# Editing a nanobody against CyaY

The target was the iron donor protein CyaY from Porticoccus.

Target sequence: MTEIGFTQLADELMLSVEDAIEGSGLDIDYESTGGVLTLTIEAENSKVIVSRQRAMSQVWLAARSGGFYLDHHDQNWRCTTTGETFEALLNRVCREQGAGEQEVFERSNG

Starting nanobody, numbered sequentially along the chain: QVQLQESGGGLVQAGGSLRLSCAASGSTDGISRMGWYRQAPGKEREQVAGIRRSGKATYADSVKGRFTISRDNDTVYLQMNSLKPEDTAVYYCAAFQRGLFGGGGSTLYWGQGTQVTVSS

In silico complex, binder last:
């Protein structure tokens, strides 16, 4: 897991964001280059940036409300300061930045 | 399981062209993106190009204008023109298969790699 682990998991996460956006119908554009995924929320022309931070084995999310680092635990990415899953964090910052009430990631069926 | 079969690598002189192909087989429902990555000796793997079912394509800056990705069903192609020695690498086909929900159950599958060598 270690060598395949972080890069593989981070790439899978970032690709899943693209899938979720395409499936959501939300007016969010995305551009992916070199381990950086930039989201543009068209309603406010606001941005959310997701990137790999290989040195720390973390994913970084930059939003209007601040920068958030996420660690991978037990099949989930979680924010180190808020405890939110990546999905919950992304849903929250997108809502705050004009995406409306519809979520990028649907709630997991439990 | 998704299996990826690559072909088309080889030795070519600078300025030449190669066309890579990759076919996905097995349980291929839900493959949302296919693409190509490369890894040169001593360097990290980098994305070269990717293409989604919608036809949206992305390219690394280093290959824009020279490489073209295309997709026909579960087969992806990379046309590589104006090849340079710095394009020398093992090229890996990749396919991303979405699970039932966003981040859960999604998997990035890899081919075995095909060597591309560009001599000056």
């Amino acid at each position: 897991m270690t060598e395949i682990g972080f890069t593989q998991l981070a790439d899978e996460l970032m690709l899943s964001v693209e899938d979720a956006i395409e499936g959501s119908g939300l007016d969010i554009d995305y551009e992916s280059t070199g381990g950086v995924l930039t989201l543009t929320i068209e309603a406010e022309n606001s941005k959310v940036i997701v990137s790999r931070q290989r040195a720390m084995s973390q994913v970084w999310l930059a939003a209007r409300s601040g920068g958030f680092y996420l660690d991978h635990h037990d099949q989930n990415w979680r924010c180190t300061t808020t405890g939110e899953t990546f999905e919950a964090l992304l849903n929250r910052v997108c809502r705050e930045q004009g995406a409306g009430e519809q979520e990028v990631f649907e709630r997991s069926n439990g | 399981q998704v299996q990826l079969q690559e072909s088309g690598g080889g030795l070519v002189q600078a300025g030449g062209s190669l066309r890579l192909s990759c076919a996905a087989s097995g349980s291929t429902d839900g493959i949302s993106r296919m693409g190509w990555y490369r890894q040169a000796p001593g360097k990290e793997r980098e994305q070269v190009a990717g293409i989604r079912r919608s036809g949206k394509a992305t390219y690394a800056d280093s290959v824009k204008g020279r490489f073209t990705i295309s997709r026909d069903n579960d087969t992806v192609y990379l046309q590589m023109n104006s090849l340079k020695p710095e394009d020398t690498a093992v090229y890996y086909c990749a396919a991303f298969q979405r699970g039932l929900f966003g981040g859960g159950g999604s998997t990035l599958y890899w081919g075995q790699g095909t060597q591309v060598t560009v001599s000056s």

All structures and effects on binding were computed, not measured by experiment.

## CDR3 and the target's acidic helix

Phe96→Tyr + Thr107→Lys was predicted to weaken binding. In CDR3, Phe96 had rested against Glu12, Leu15, Ser16 and Asp19 of a target helix. Tyrosine added a hydrogen bond to the Ser16 backbone but lost Glu12, perhaps a poor trade in this setting. Binder position 107 only grazed Glu12 with either side chain. The starting nanobody remained the working design.

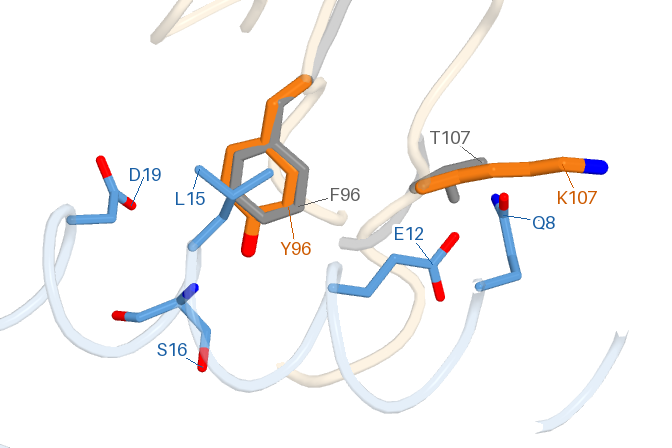
Phe96→Tyr + Thr107→Lys near target Glu12, Leu15, Ser16 and Asp19, with old side chains gray, new ones orange and target residues blue. Each close-up shows one of several predicted models, with close polar atoms joined by dashes; the text counts only contacts that most of the models share.

For predicted binding, Arg98→Gly + Gly104→Lys + Thr107→Lys was beneficial. Glycine gave up most of the arginine's contact with target Asp19, while Lys104 brushed target Gln75 and Asn76, and Lys107 stayed marginal. These slight contacts did not explain the gain, although a more flexible CDR3 or extra positive charge near an acidic surface may have helped. All three edits entered the working design.

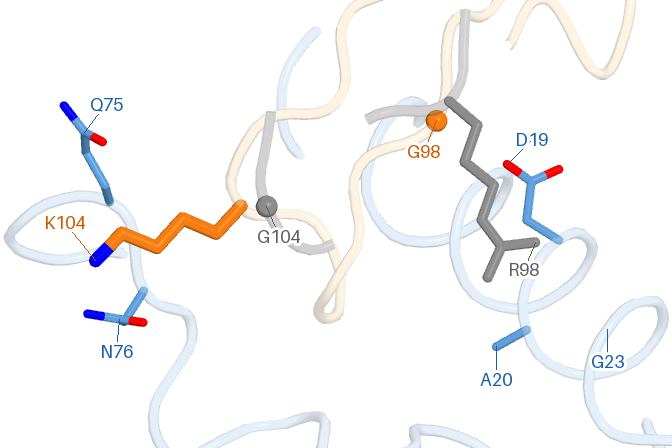
Arg98→Gly + Gly104→Lys near target Asp19, Gln75 and Asn76.

Binding after Lys56→Trp + Phe96→Met was predicted to be much weaker, and the variant could not be placed reliably on the target. Lys56 in CDR2 had lain against target Tyr30 and hydrogen-bonded to its backbone. Tryptophan removed the charge there, while methionine replaced a flat ring on the helix with a flexible chain. Either could have been responsible.

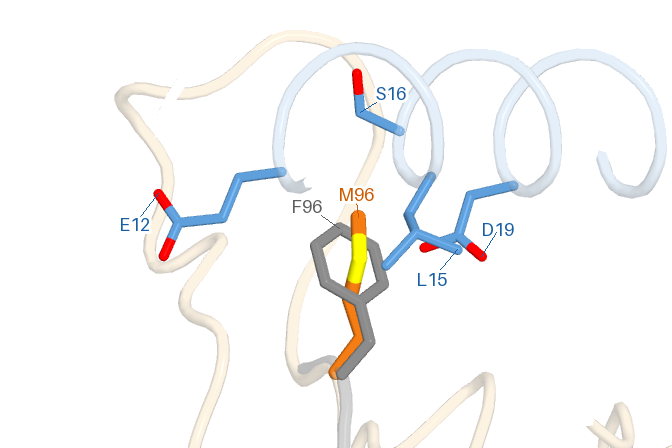
Phe96→Met, laid onto the earlier pose, beside target Glu12, Leu15, Ser16 and Asp19.

Phe96→Asp + Gly102→Lys + Lys104→Ile yielded a binder expected to grip far less firmly than the working design, again with no dependable pose. Binder positions 102 and 104 had made little or no contact. The likelier culprit was Asp96, which exchanged a ring for a negative charge at a site flanked by target Glu12 and Asp19.

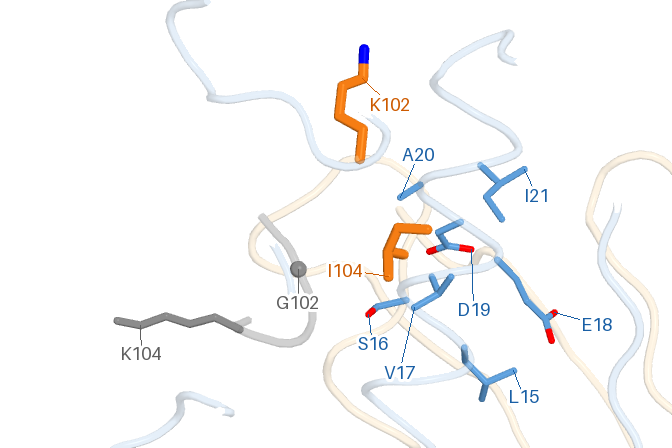
Gly102→Lys + Lys104→Ile, laid onto the earlier pose, with target residues Leu15 to Ile21.

Phe96→Tyr + Gly103→Ser strengthened predicted binding. This time tyrosine kept all of phenylalanine's helix contacts and added hydrogen bonds to the backbone of target Glu12 and Ser16. Ser103 met target Leu13, where glycine had made no lasting contact, and the binder's unchanged Phe101 gained contact with target Phe105 and Arg107. Tyrosine had also appeared in a weaker variant, so its value probably depended on the surrounding loop. Both edits joined the working design.

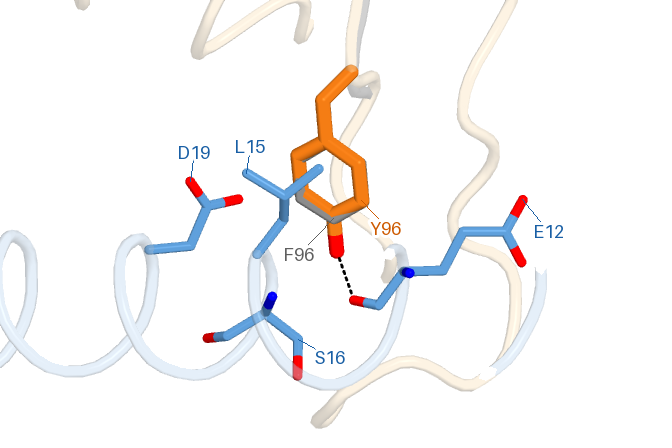
Phe96→Tyr beside target Glu12, Leu15, Ser16 and Asp19.

## The aromatic residues of CDR3 and their surroundings

In the model, Ser32→Gly + Tyr96→His + Gly102→Glu was strongly detrimental and left the pose uncertain. Ser32 in CDR1 had hydrogen-bonded to target Asp19, which a glycine side chain cannot do. Histidine offered a smaller, more polar ring than Tyr96, and Glu102 put an acid where glycine had skimmed target Glu87. Their separate effects could not be distinguished.

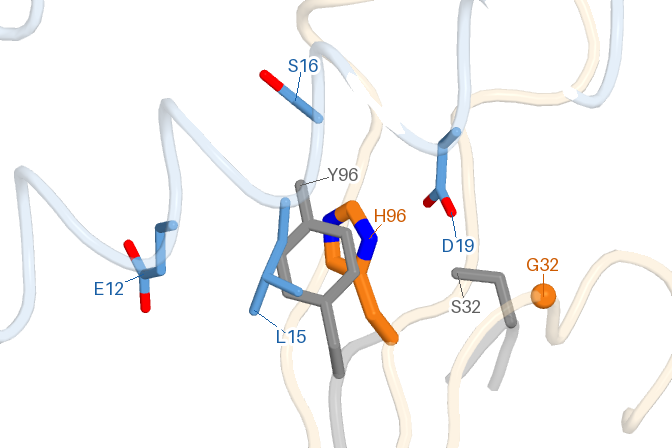
Tyr96→His + Ser32→Gly near target Glu12, Leu15, Ser16 and Asp19.

Computed binding after Tyr96→Gly + Phe101→Arg + Ser106→Val was far weaker. The binder shifted: Gly96 no longer held the helix, Ser103 left target Leu13, and Val106 moved onto target Leu15, Ser16 and Asp19. Phe101 had nestled among target Glu87, Phe105, Glu106 and Arg107. Arginine instead formed a salt bridge with Glu106 and reached Ala20, Gly23 and Ser24. These new contacts apparently could not replace those of the two rings.

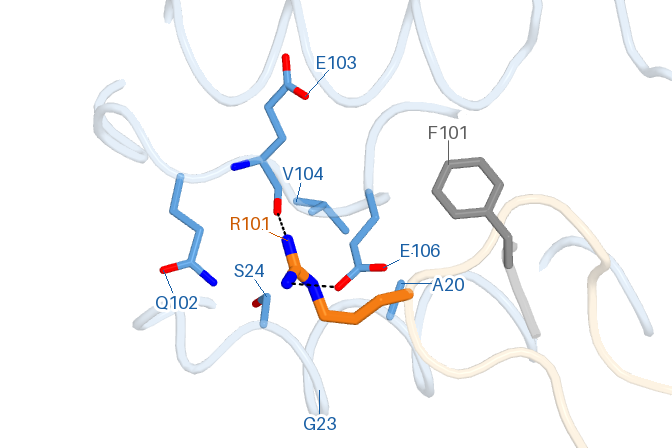
Phe101→Arg near target Ala20, Gly23, Ser24 and Glu106, with the old binder laid onto the new pose.

Lys56→Arg + Phe101→Leu gave a binder predicted to hold much less firmly than the working design. Arg56 kept lysine's contact with target Tyr30, hydrogen-bonded to it and added a salt bridge to target Asp29. Leu101, however, lost the phenylalanine's whole patch, and binder Tyr96 lost its bond to the Glu12 backbone. Hydrophobic character alone seemed insufficient at position 101.

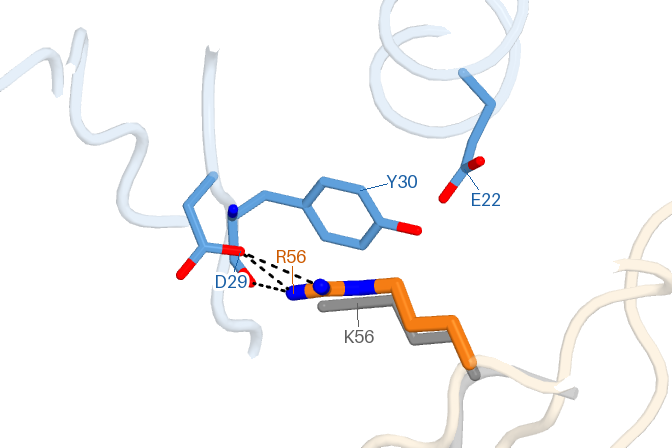
Lys56→Arg beside target Glu22, Asp29 and Tyr30.

## CDR2 and the acidic patch

Arg52→Gly + Tyr96→Ile sharply weakened predicted binding, and no convincing complex emerged. Arg52 in CDR2 had lain across target Glu18, Asp19 and Glu22, forming salt bridges with the first two. Glycine removed that charge pairing, while branched isoleucine could supply neither the flat face nor the hydroxyl of Tyr96.

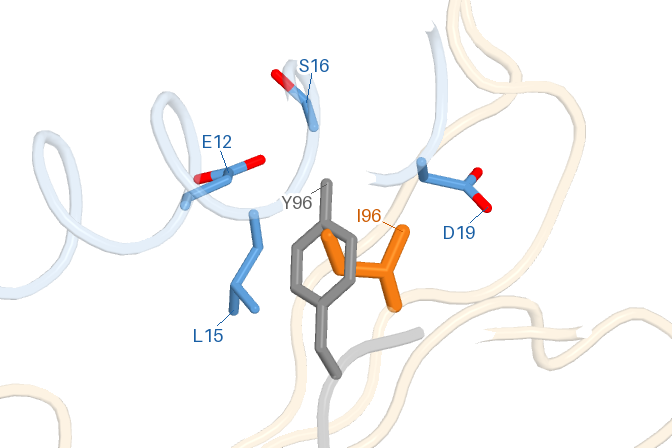
Tyr96→Ile beside target Glu12, Leu15, Ser16 and Asp19.

Ser54→Gly + Tyr96→Glu + Phe101→Glu was computed to be highly detrimental, with no trustworthy placement. Ser54 in CDR2 had only just reached target Glu22, so it probably mattered least. Both glutamates replaced rings that had lain against acidic target residues, plausibly adding repulsion to lost packing.

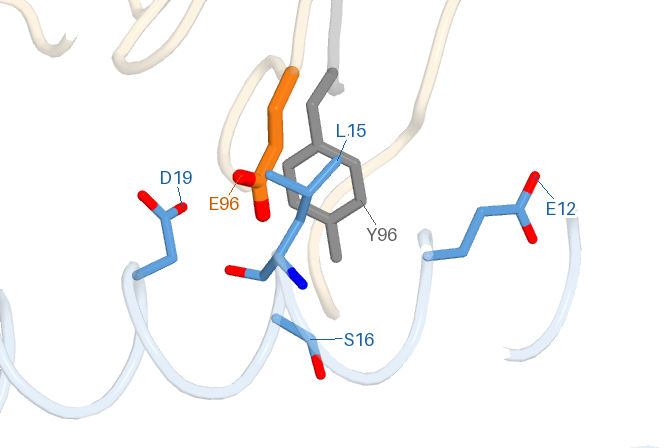
Tyr96→Glu beside target Glu12, Leu15, Ser16 and Asp19.

Binding after Arg52→Phe + Gly102→Ile + Lys104→Glu was expected to be far weaker, and the pose was unresolved. Phenylalanine kept bulk at binder position 52 but could not form salt bridges with target Glu18 and Asp19. The two CDR3 edits, both at the fringe of the interface, enlarged a glycine and reversed a charge, and may have added to the loss.

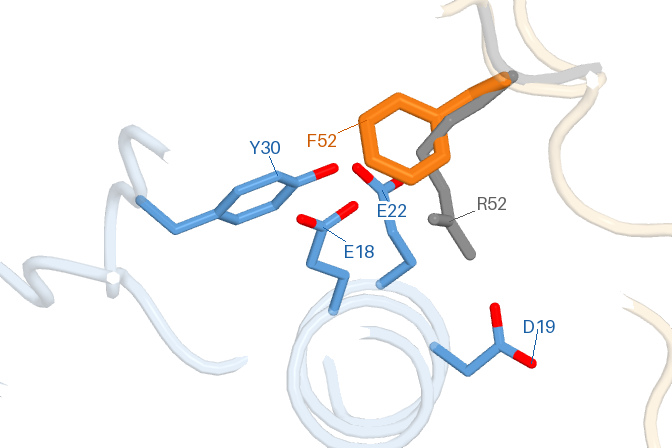
Arg52→Phe, laid onto the earlier pose, beside target Glu18, Asp19, Glu22 and Tyr30.

Lys56→Tyr + Leu108→Arg produced a binder with a much looser predicted grip than the working design and no reliable docking position. Tyrosine removed the positive charge beside target Tyr30. Leu108 in CDR3 had covered target Glu12 and Leu15 while its backbone hydrogen-bonded to Gln8 and Glu12. A long, charged arginine may have fitted this partly nonpolar spot badly, despite the nearby acids.

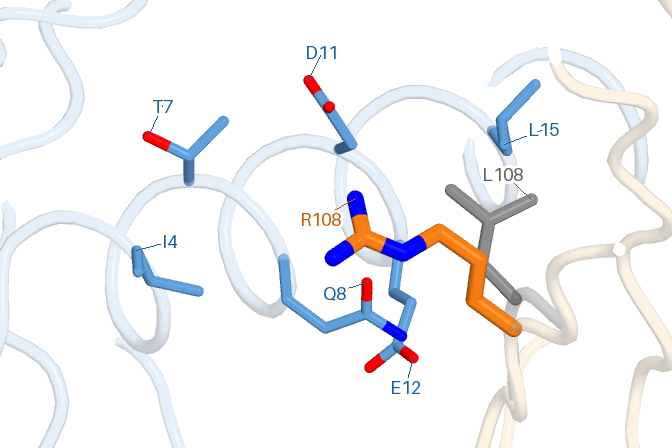
Leu108→Arg, laid onto the earlier pose, near target Gln8, Asp11, Glu12 and Leu15.

Arg33→His + Gly98→Arg + Gly102→Lys greatly weakened modelled binding. In CDR1, His33 still touched target Leu15 but lacked arginine's salt bridge to Glu18. Arg98 regained target Asp19, Lys102 met target Phe105, and binder Arg52 added a salt bridge to Glu22. Against this, binder Tyr96 lost both hydrogen bonds, Phe101 left target Glu87, and framework Glu44 approached the like-charged target Glu3. Filling the two glycine positions may have disturbed the loop.

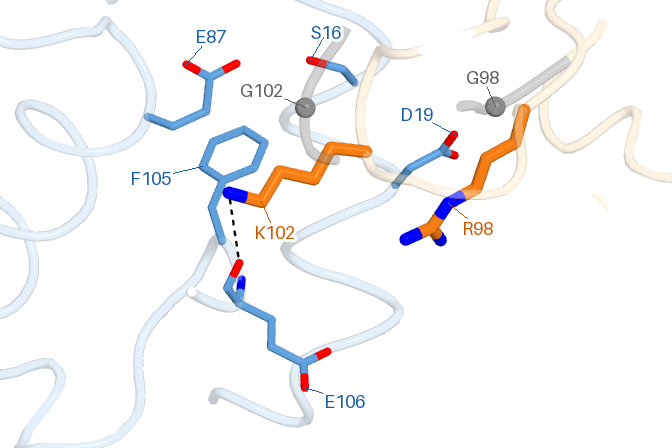
Gly102→Lys + Gly98→Arg near target Ser16, Asp19, Glu87 and Phe105.

For predicted binding, Ser32→Arg + Arg52→Val was severely detrimental. Arg32 replaced serine's hydrogen bond to target Asp19 with a salt bridge, and binder Lys56 paired with target Glu22. Yet Val52 lost Glu18 and Asp19 and scarcely reached Glu22, while binder Tyr96 lost its hydrogen bonds and its contact with Glu12. Positive charge nearby did not appear to substitute for arginine at position 52.

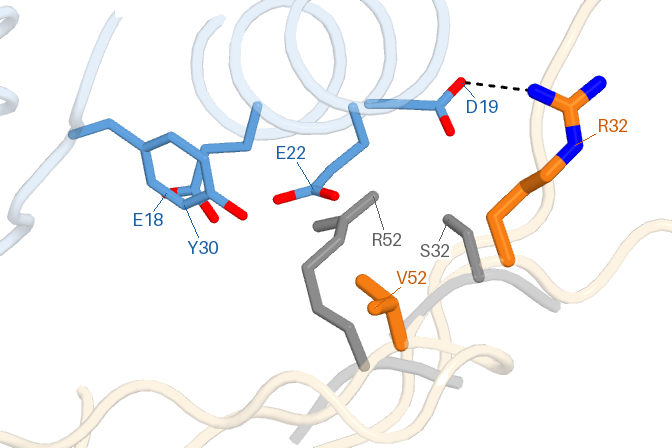
Arg52→Val + Ser32→Arg beside target Glu18, Asp19, Glu22 and Tyr30.

## CDR3 between target Glu12 and Phe105

Predicted binding after Phe101→His + Lys107→Arg was weaker. His101 touched only target Ser108, abandoning the patch around target Phe105. Binder position 107 stayed on the periphery of Gln8 and Glu12 with either base, so the smaller, more polar ring at 101 was the more likely cause.

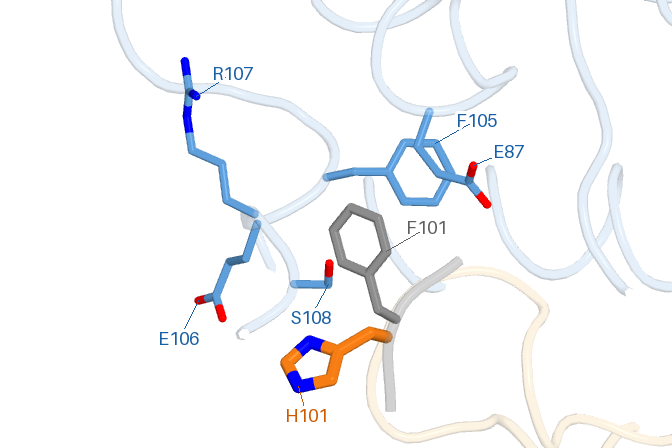
Phe101→His near target Glu87, Phe105, Glu106, Arg107 and Ser108.

Tyr96→Phe + Ser106→Tyr yielded a binder computed to grip less firmly than the working design. Phe96 preserved the helix packing but, lacking a hydroxyl, lost the hydrogen bonds. Tyr106 settled against target Glu12 and Ser16, where serine had merely grazed Glu12. Meanwhile binder Phe101 lost target Glu87, Phe105 and Glu106, suggesting that changes along the helix could unseat another part of the loop.

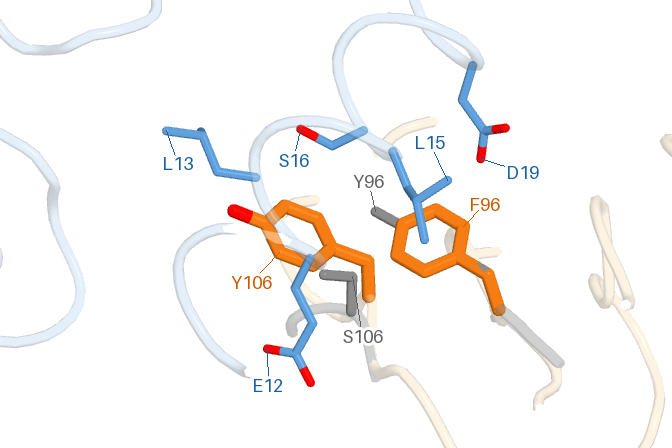
Tyr96→Phe + Ser106→Tyr beside target Glu12, Leu13, Leu15, Ser16 and Asp19.

Ser32→Asp + Tyr96→Phe + Ser103→Asp was predicted to weaken binding greatly. Phe96 again kept the packing without the hydrogen bonds, and binder Phe101 lost the same partners. In addition, Asp32 faced target Asp19, formerly serine's hydrogen-bond partner, and Asp103 gave up target Leu13 and lay near Glu87. Repulsion between these acids plausibly explained the larger loss.

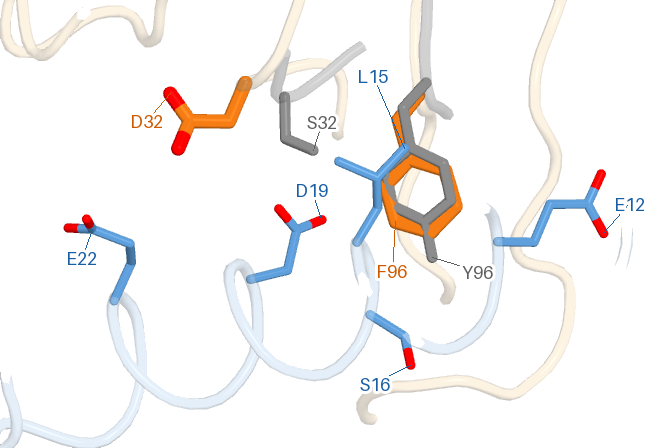
Tyr96→Phe + Ser32→Asp near target Glu12, Ser16, Asp19 and Glu22.

Lys104→Arg + Leu108→Phe was markedly detrimental to modelled binding. Arg104 lost lysine's faint contact with target Gln75. Phe108 spread across target Gln8, Asp11, Glu12 and Leu15, and binder Ser103 gained Glu12, but the backbone hydrogen bonds at 108 disappeared. Binder Tyr96 also lost packing against Ser16 and Asp19, and framework Trp110 lost its hydrogen bond to Gln8. The larger ring may have pushed its neighbours off the helix.

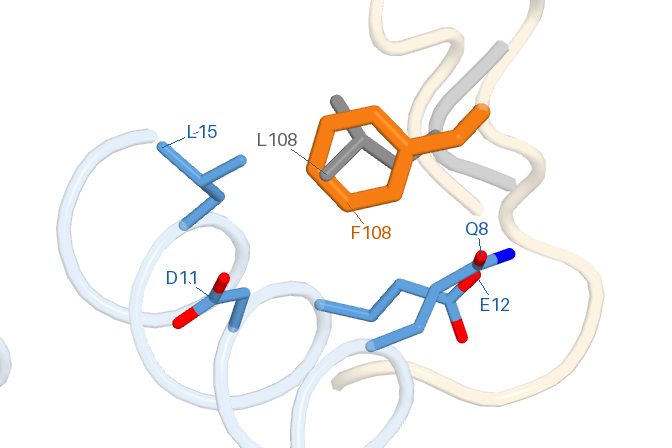
Leu108→Phe beside target Gln8, Asp11, Glu12 and Leu15.

## The assembled interface

The best design carried Phe96→Tyr + Arg98→Gly + Gly103→Ser + Gly104→Lys + Thr107→Lys. It was predicted to bind far better than the starting nanobody, with moderate confidence in the modelled interface.

Its sequence: QVQLQESGGGLVQAGGSLRLSCAASGSTDGISRMGWYRQAPGKEREQVAGIRRSGKATYADSVKGRFTISRDNDTVYLQMNSLKPEDTAVYYCAAYQGGLFGSKGSKLYWGQGTQVTVSS

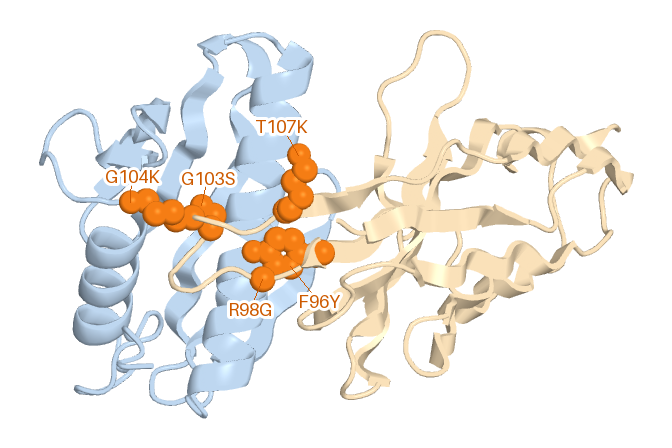
The whole complex, with the target pale blue, the binder pale orange and the side chains that differ from the start as orange spheres.

## What CyaY wants from a binder

The predictions favored close packing along the target helix from Gln8 to Glu22, with positive charges placed at its acidic end. On the binder, this meant an aromatic ring at 96, preferably tyrosine once Gly98 and Ser103 were present, and leucine at 108 with its backbone hydrogen bonds intact. Arg52 paired with target Glu18 and Asp19, supported by Arg33 and the hydroxyl of Ser32. Phe101 supplied a second aromatic contact around target Phe105, and small Ser103 reached target Leu13. Binder Lys56 against target Tyr30, and the unedited framework residues Glu44 and Trp110 against target Arg54 and Gln8, completed the interface.

The predictions disfavored acids at binder positions 32, 96 and 101 to 104, loss of Arg52 or Phe101, nonaromatic residues at 96, and larger side chains at 102 or 108. Because every variant combined edits, these preferences remained inferences. New salt bridges or broader contacts did not rescue variants that loosened the existing hold on the target.